# Side-chain swaps in an antibody Fv against a bacterial luciferase domain-containing protein

Target sequence: MPDTLSPSQQITQAVTSWPGVEAGPGRRGEFAFTVSGREIGHLHGDHAAHFAFPKDVAASLKDEGRVVDHPVFPGKVGPAARRIADEQDIRAVIELMRLNYERVVARHGVPEAA

Starting Fv: VH: QVQLQESGPGLVKPSETLSLTCTVSGFIKIYDVWHWVRQAPGKGLEWLGVIFLGTATLYNTPFTSRLTISVDTSKNQFSLKLSSVTAADTAVYYCAREDFMALAHWGQGTLVTVSS VL: EIVLTQSPDFQSVTPKEKVTITCRASQSVVDNLHWYQQKPDQSPKLLIKHATTLQSGIPSRFSGSGSGTDFTLTINSLEAEDAATYYCQQYPSPVITFGQGTKLEIK

Folding the sequences together gives this model.
Amino acid sequence: MPDTLSPSQQITQAVTSWPGVEAGPGRRGEFAFTVSGREIGHLHGDHAAHFAFPKDVAASLKDEGRVVDHPVFPGKVGPAARRIADEQDIRAVIELMRLNYERVVARHGVPEAA
Amino acid sequence: QVQLQESGPGLVKPSETLSLTCTVSGFIKIYDVWHWVRQAPGKGLEWLGVIFLGTATLYNTPFTSRLTISVDTSKNQFSLKLSSVTAADTAVYYCAREDFMALAHWGQGTLVTVSS
Amino acid sequence: EIVLTQSPDFQSVTPKEKVTITCRASQSVVDNLHWYQQKPDQSPKLLIKHATTLQSGIPSRFSGSGSGTDFTLTINSLEAEDAATYYCQQYPSPVITFGQGTKLEIK
């Protein structure tokens, strides 16, 4: 049995353990996590995580160094990114997914298990 | 270092609204997550609800019709209102800040007694 | 709702003993199980987060173990100041629940 999960596998294991989370490929090949039909974040392989946050949340997270601007889309409202290089980045991505999970669940509820 | 302090009336009459404020020392960040928890005398801890991102709330099911949690970031305060109280709502009320699903910082607690 | 059941409800303990408290979840919480200490007339204090991670400032005699549904808090070589009530808590569910508490008293 492999004893070490890849970064994306570790993130997926943690995030899909939360009630109502679904994970799967997106329209552009990213690997996305959703709850109540709303995306909480997505991954590009094992190297990057992307999020959409409200502008004031994104600004605060960037000020604290938890995320950076999306390098490809300057000027886009609220896009944020975290590079995944080590275990601390994996944990940080999981925490960032949780912020959006809680926001979505608070506004839209958690679907009953189907 | 974050410190939290609950304040409000210690005595509330039945059927009235219990109203408490939690004052936070230091800066409130928009992504901070704030909880209310209570403890009836001699009983265990009961989670009431959470507010985060300034406006998003989630309440424990028995309280959804009676509980309102709000935040005023300009005053570094968040509040609890619990309407239509009974003697069963007598408890020590705590405010707390979450650190990734764990309640890492707690206020000192304030006793609220519901009595005629 | 995820129900957390602690054992024992109460234990009378002697200083220097190794003390073990358990928490069982009605559904898997993976590692999202946290432990709190509450001394009389004080607020709860976080001891262990995410089943095994010691909170900053907590003495190393405290440790946590387990995953899924069965979790354990261990106090290795009990101190008199550890007389308190201990609670477990889960949060992968959006509704937080606590265990009923385990009270430790010094003999």

The site on this luciferase domain-containing protein was mostly helical, mixing hydrophobic residues (Val57, Leu61, Leu99, Val105, Ala106) with charged ones (Glu64, Glu95, Arg98, Glu102, Arg103). Numbering runs sequentially along each chain, without an antibody scheme.

All structures and binding outcomes were computed, and none was checked by experiment. Each step made one swap in the reference, the best design up to that point, beginning with the starting Fv.

## Step 1: light-chain p.Tyr91Phe

Light-chain p.Tyr91Phe, in CDR-L3, was predicted to weaken binding. The tyrosine had hydrogen-bonded to target Glu102 and, through its backbone, to target Arg98. Losing the hydroxyl may have mattered, but the variant could not be placed reliably enough to tell.

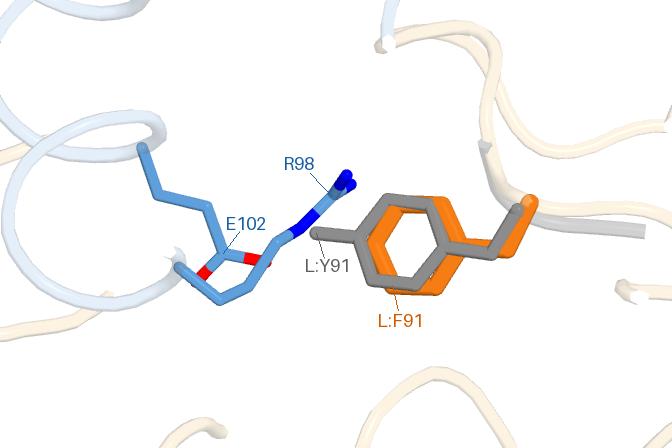
Light-chain p.Tyr91Phe, with the old side chain in gray, the new one in orange, and target Arg98 and Glu102 in blue. Only one of the repeated predictions is pictured each time, with dashes for its possible hydrogen bonds; the discussion ignores those that don't recur across predictions.

## Step 2: light-chain p.Val30Thr

Predicted affinity was essentially unchanged by light-chain p.Val30Thr in CDR-L1, and the swap was not kept. Both of these similarly shaped side chains rested against target Ser17.

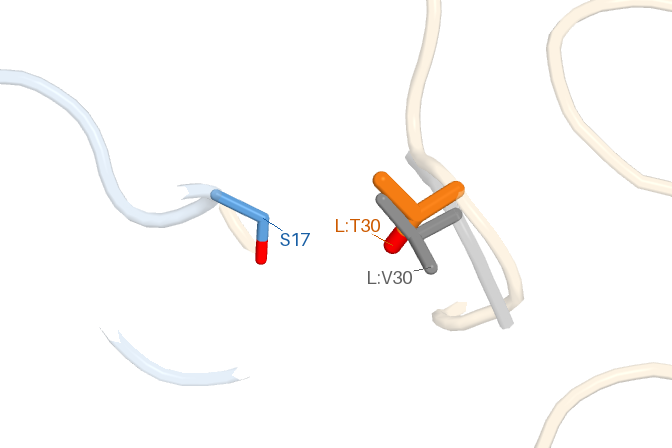
Light-chain p.Val30Thr beside target Ser17.

## Step 3: light-chain p.Pro92Arg

With light-chain p.Pro92Arg, the modelled interface held about level, so proline stayed. It had only grazed target Ser17, Trp18, Pro19, Arg98 and Tyr101. Arginine hydrogen-bonded to the Ser17 backbone and lay against Pro19, but light-chain Tyr91 lost its bond to target Glu102, perhaps cancelling the gain.

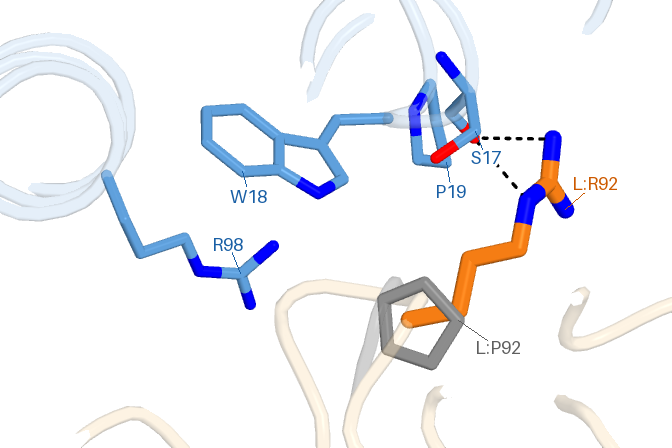
Light-chain p.Pro92Arg with target Ser17, Trp18, Pro19 and Arg98.

## Step 4: heavy-chain p.Tyr31Trp

The modelled interface deteriorated with heavy-chain p.Tyr31Trp. This CDR-H1 tyrosine had nestled among target Ser60, Leu61, Glu64, Arg66 and Leu99. Tryptophan gave no dependable model of the complex, possibly because the indole was too bulky for those surroundings.

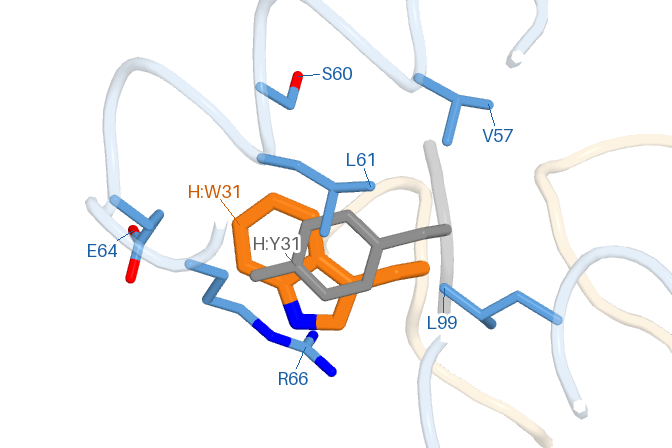
Heavy-chain p.Tyr31Trp with target Val57, Ser60, Leu61, Glu64, Arg66 and Leu99.

## Step 5: heavy-chain p.Met101Gln

Predicted affinity was much lower after heavy-chain p.Met101Gln in CDR-H3. Methionine had packed against target Arg98, and the variant's placement was uncertain. Glutamine has similar reach, which suggested that methionine's nonpolar character mattered.

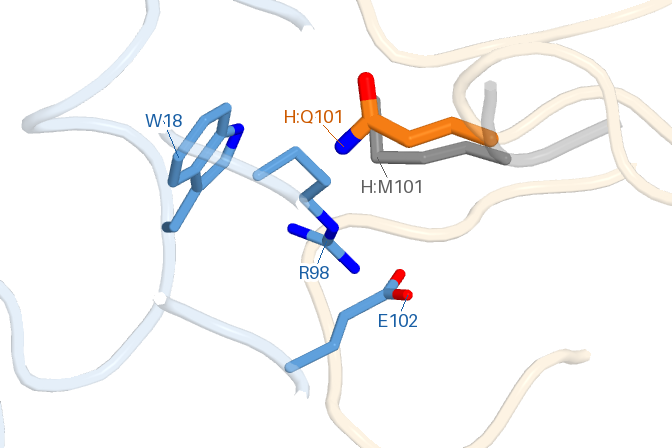
Heavy-chain p.Met101Gln near target Trp18, Arg98 and Glu102.

## Step 6: light-chain p.Tyr91Glu

Light-chain p.Tyr91Glu lowered predicted affinity and left the docking unresolved. The swap removed the ring and put a carboxylate where tyrosine had bonded to target Glu102, so charge repulsion may have added to the loss of fit.

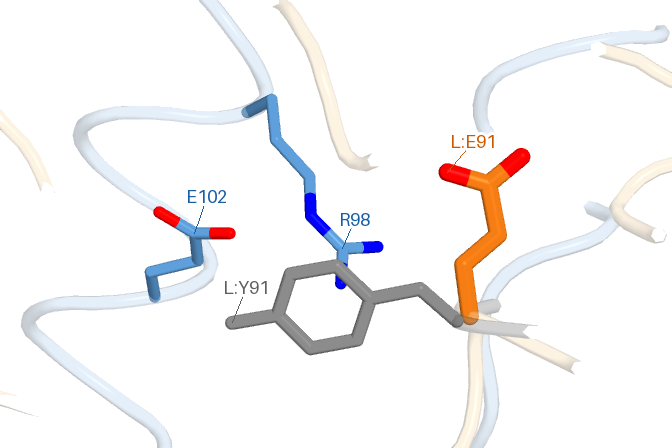
Light-chain p.Tyr91Glu with target Arg98 and Glu102.

## Step 7: heavy-chain p.Thr57Glu

Heavy-chain p.Thr57Glu, in CDR-H2, was predicted to weaken binding. Threonine had only brushed target Ala106, and the variant had no trustworthy pose, so the contacts did not explain the result.

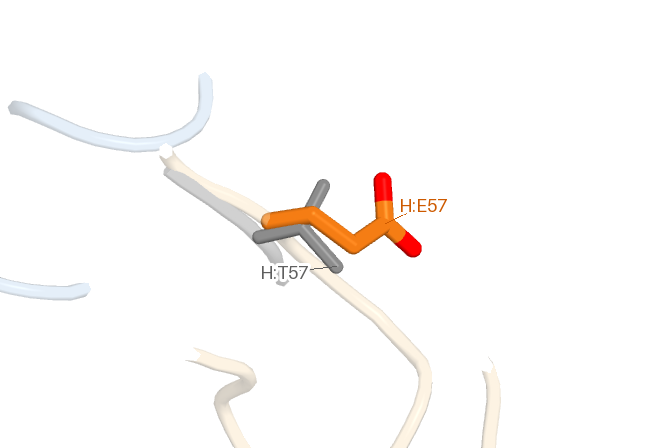
Heavy-chain p.Thr57Glu laid onto the earlier design's pose, with no target residue close enough to draw.

## Step 8: heavy-chain p.Met101Gly

With heavy-chain p.Met101Gly, the modelled interface deteriorated sharply, and no reliable pose emerged. Glycine removed the side chain that had leaned on target Arg98 and may also have loosened the loop. Like glutamine, it pointed to a need for nonpolar packing here.

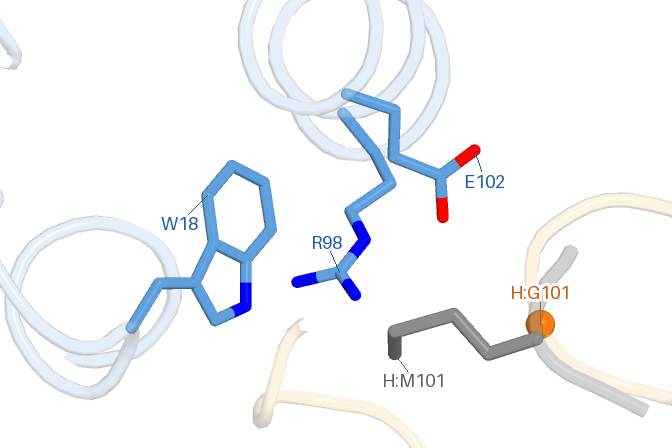
Heavy-chain p.Met101Gly near target Trp18, Arg98 and Glu102.

## Step 9: heavy-chain p.Glu98Arg

Predicted affinity was much higher with heavy-chain p.Glu98Arg, which became the reference. The CDR-H3 glutamate had sat close to target Glu102, acid against acid. Arginine formed a salt bridge with that residue, apparently outweighing its own proximity to the positive target Arg98.

Elsewhere, heavy-chain Leu58, Phe100 and Met101 gained packing against target Ala106, Arg91 and Ile94, respectively, while heavy-chain Tyr31 lost touch with target Leu99.

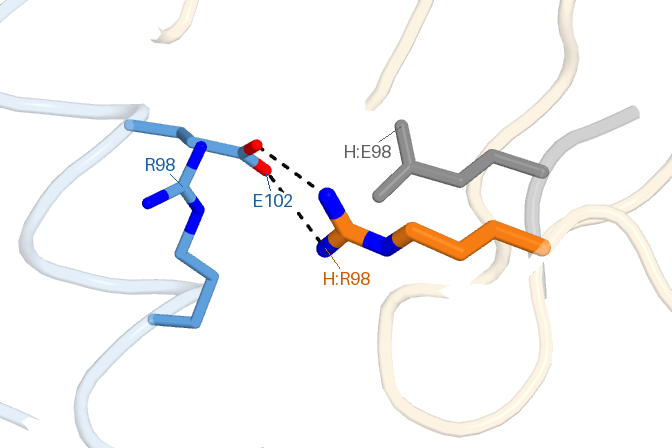
Heavy-chain p.Glu98Arg with target Arg98 and Glu102.

## Step 10: light-chain p.Pro94Gly

Light-chain p.Pro94Gly was predicted to weaken binding greatly. The CDR-L3 proline had lain against target Tyr101, Val105 and Val110, whereas glycine held no consistent contact, and several heavy-chain contacts shifted. The ring probably supplied both hydrophobic surface and loop rigidity.

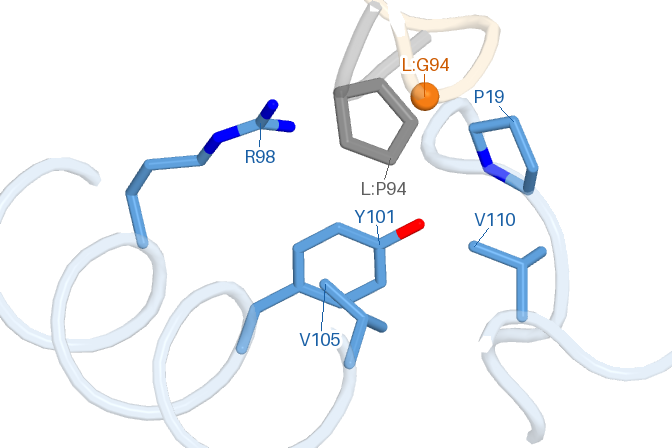
Light-chain p.Pro94Gly with target Pro19, Arg98, Tyr101, Val105 and Val110.

## Step 11: heavy-chain p.Leu58Phe

Heavy-chain p.Leu58Phe, in CDR-H2, left predicted affinity about the same and was set aside. Phenylalanine retained leucine's contacts with target Val105 and Ala106 and added Glu102. Packing lost elsewhere, against target Arg66, Ile94 and Tyr101, may have offset that addition.

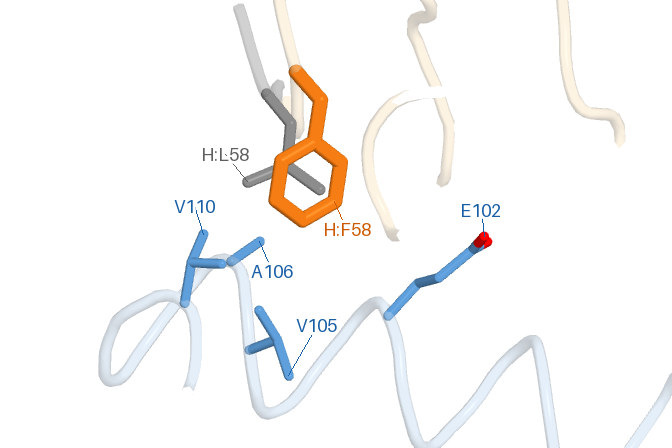
Heavy-chain p.Leu58Phe with target Glu102, Val105, Ala106 and Val110.

## Step 12: light-chain p.Pro92Tyr

The modelled interface improved with light-chain p.Pro92Tyr, and the swap joined the reference. Tyrosine preserved the backbone hydrogen bond that proline by then made to target Arg98, packed against target Ser17 and Pro19, and hydrogen-bonded to the Ser17 backbone. These gains seemingly outweighed some packing lost by heavy-chain Lys29 and Met101.

Arginine had reached the same backbone without net benefit, though in a different reference and at the cost of another hydrogen bond.

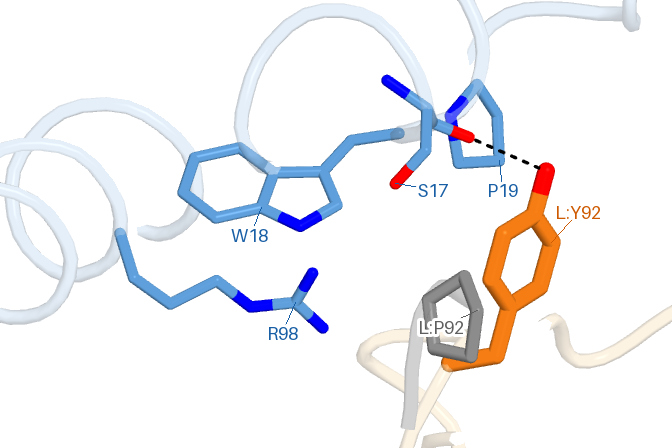
Light-chain p.Pro92Tyr with target Ser17, Trp18, Pro19 and Arg98.

## Step 13: heavy-chain p.Ile30Tyr

Predicted affinity was lower for heavy-chain p.Ile30Tyr in CDR-H1. Both side chains touched target Asp56 and Val57, so the contacts offered no clear reason for the difference.

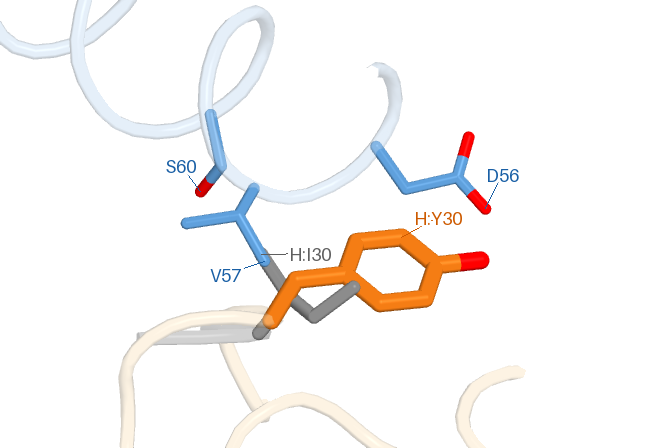
Heavy-chain p.Ile30Tyr beside target Asp56, Val57 and Ser60.

## Step 14: light-chain p.Tyr91Trp

The modelled interface deteriorated severely with light-chain p.Tyr91Trp. In this reference, tyrosine showed only its backbone hydrogen bond to target Arg98, and the variant could not be docked with confidence. With phenylalanine and glutamate also disfavored, the position seemed to need tyrosine's particular size and polarity, beyond any single bond to target Glu102.

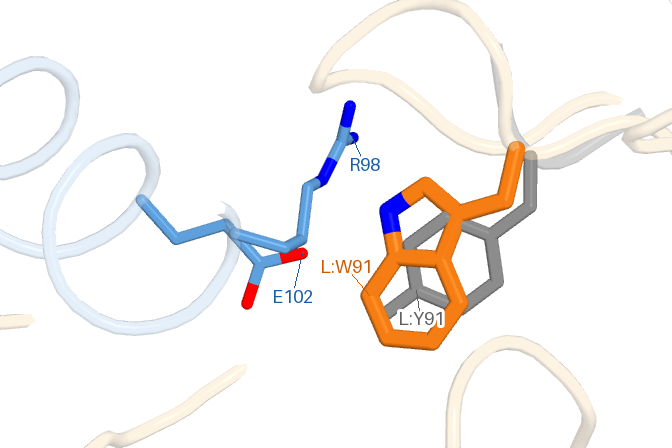
Light-chain p.Tyr91Trp with target Arg98 and Glu102.

## Step 15: heavy-chain p.Leu58Ile

Heavy-chain p.Leu58Ile was predicted to strengthen binding and was carried into the reference. Either isomer touched target Ala106, and the contact changes lay in CDR-H1. Heavy-chain Ile30 exchanged target Asp56 for Ser60 and Leu61, heavy-chain Tyr31 left target Ser60, and heavy-chain Lys29 traded its salt bridge with target Glu64 for packing. The benefit may therefore have come indirectly, through a small change in how the Fv sat.

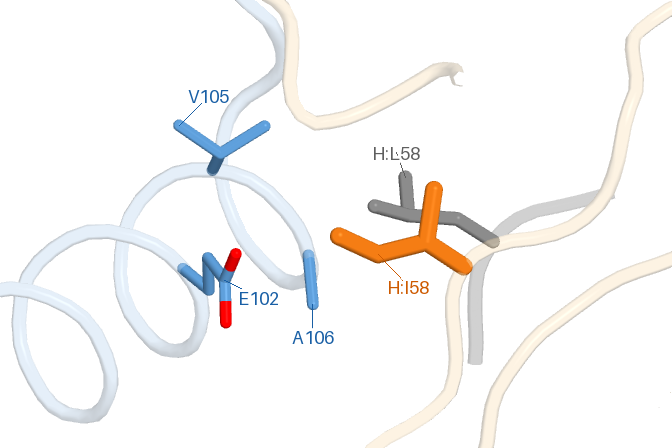
Heavy-chain p.Leu58Ile with target Glu102, Val105 and Ala106.

## Step 16: light-chain p.Tyr92Phe

Light-chain p.Tyr92Phe gave lower predicted affinity, so tyrosine stayed. Phenylalanine kept the packing against target Ser17 and Pro19 and the backbone bond to target Arg98, but lost the hydrogen bond to the Ser17 backbone. That implicated the hydroxyl, although CDR-H1 also largely reverted to its earlier contacts and heavy-chain Ile30 lost a backbone bond to target Glu64.

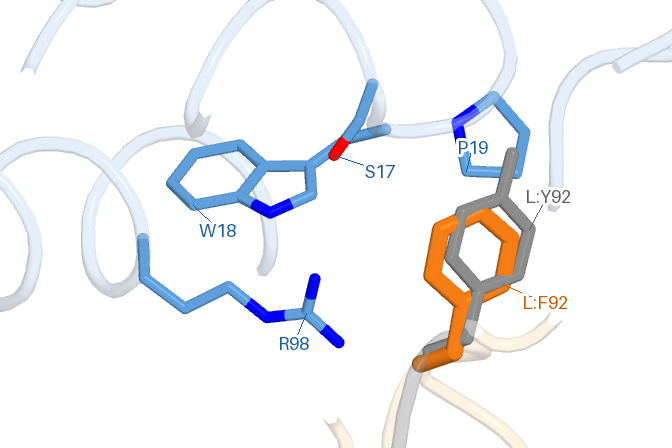
Light-chain p.Tyr92Phe with target Ser17, Trp18, Pro19 and Arg98.

## Heavy-chain p.Glu98Arg and p.Leu58Ile with light-chain p.Pro92Tyr

The best design of the series carried these three swaps. Its interface was modelled with confidence, and its predicted affinity was much higher than that of the starting Fv.

Final Fv: VH: QVQLQESGPGLVKPSETLSLTCTVSGFIKIYDVWHWVRQAPGKGLEWLGVIFLGTATIYNTPFTSRLTISVDTSKNQFSLKLSSVTAADTAVYYCARRDFMALAHWGQGTLVTVSS VL: EIVLTQSPDFQSVTPKEKVTITCRASQSVVDNLHWYQQKPDQSPKLLIKHATTLQSGIPSRFSGSGSGTDFTLTINSLEAEDAATYYCQQYYSPVITFGQGTKLEIK

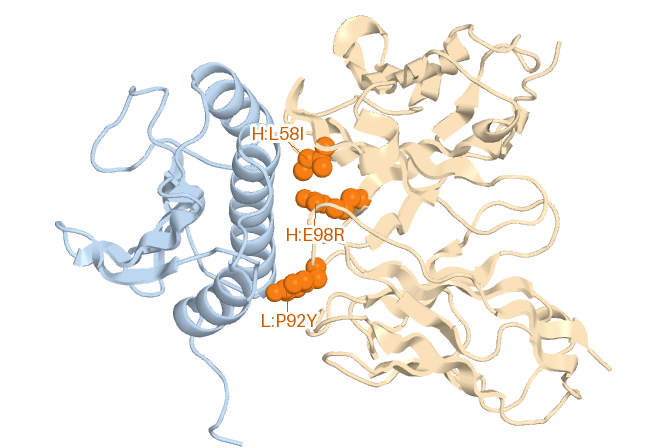
The whole final complex, with the target in pale blue, the binder in pale orange and the side chains that differ from the start as orange spheres.

## What this target wanted from a binder

The predictions most strongly favored arginine at heavy-chain 98, which in the final model bridged target Glu95 and Glu102. They also favored nonpolar packing by heavy-chain Met101 against target Arg98, and by light-chain Pro94 against target Tyr101 and Val105. Tyrosine was preferred at light-chain 91 and 92, the latter offering a ring to target Pro19 and a hydroxyl to the target Ser17 backbone.

Around target Val57, Leu61 and Leu99, the models preferred heavy-chain Ile30 and Tyr31 to the larger residues tried. Heavy-chain Phe52 and Leu53 covered target Leu99 and Arg103 but were never varied. At heavy-chain 58, beside target Ala106, isoleucine fared best.

The predictions argued against glutamate at heavy-chain 57 or 98 or light-chain 91, and against tryptophan at heavy-chain 31 or light-chain 91. They also disfavored removing either CDR-L3 tyrosine hydroxyl, putting glutamine or glycine at heavy-chain 101, and putting glycine at light-chain 94.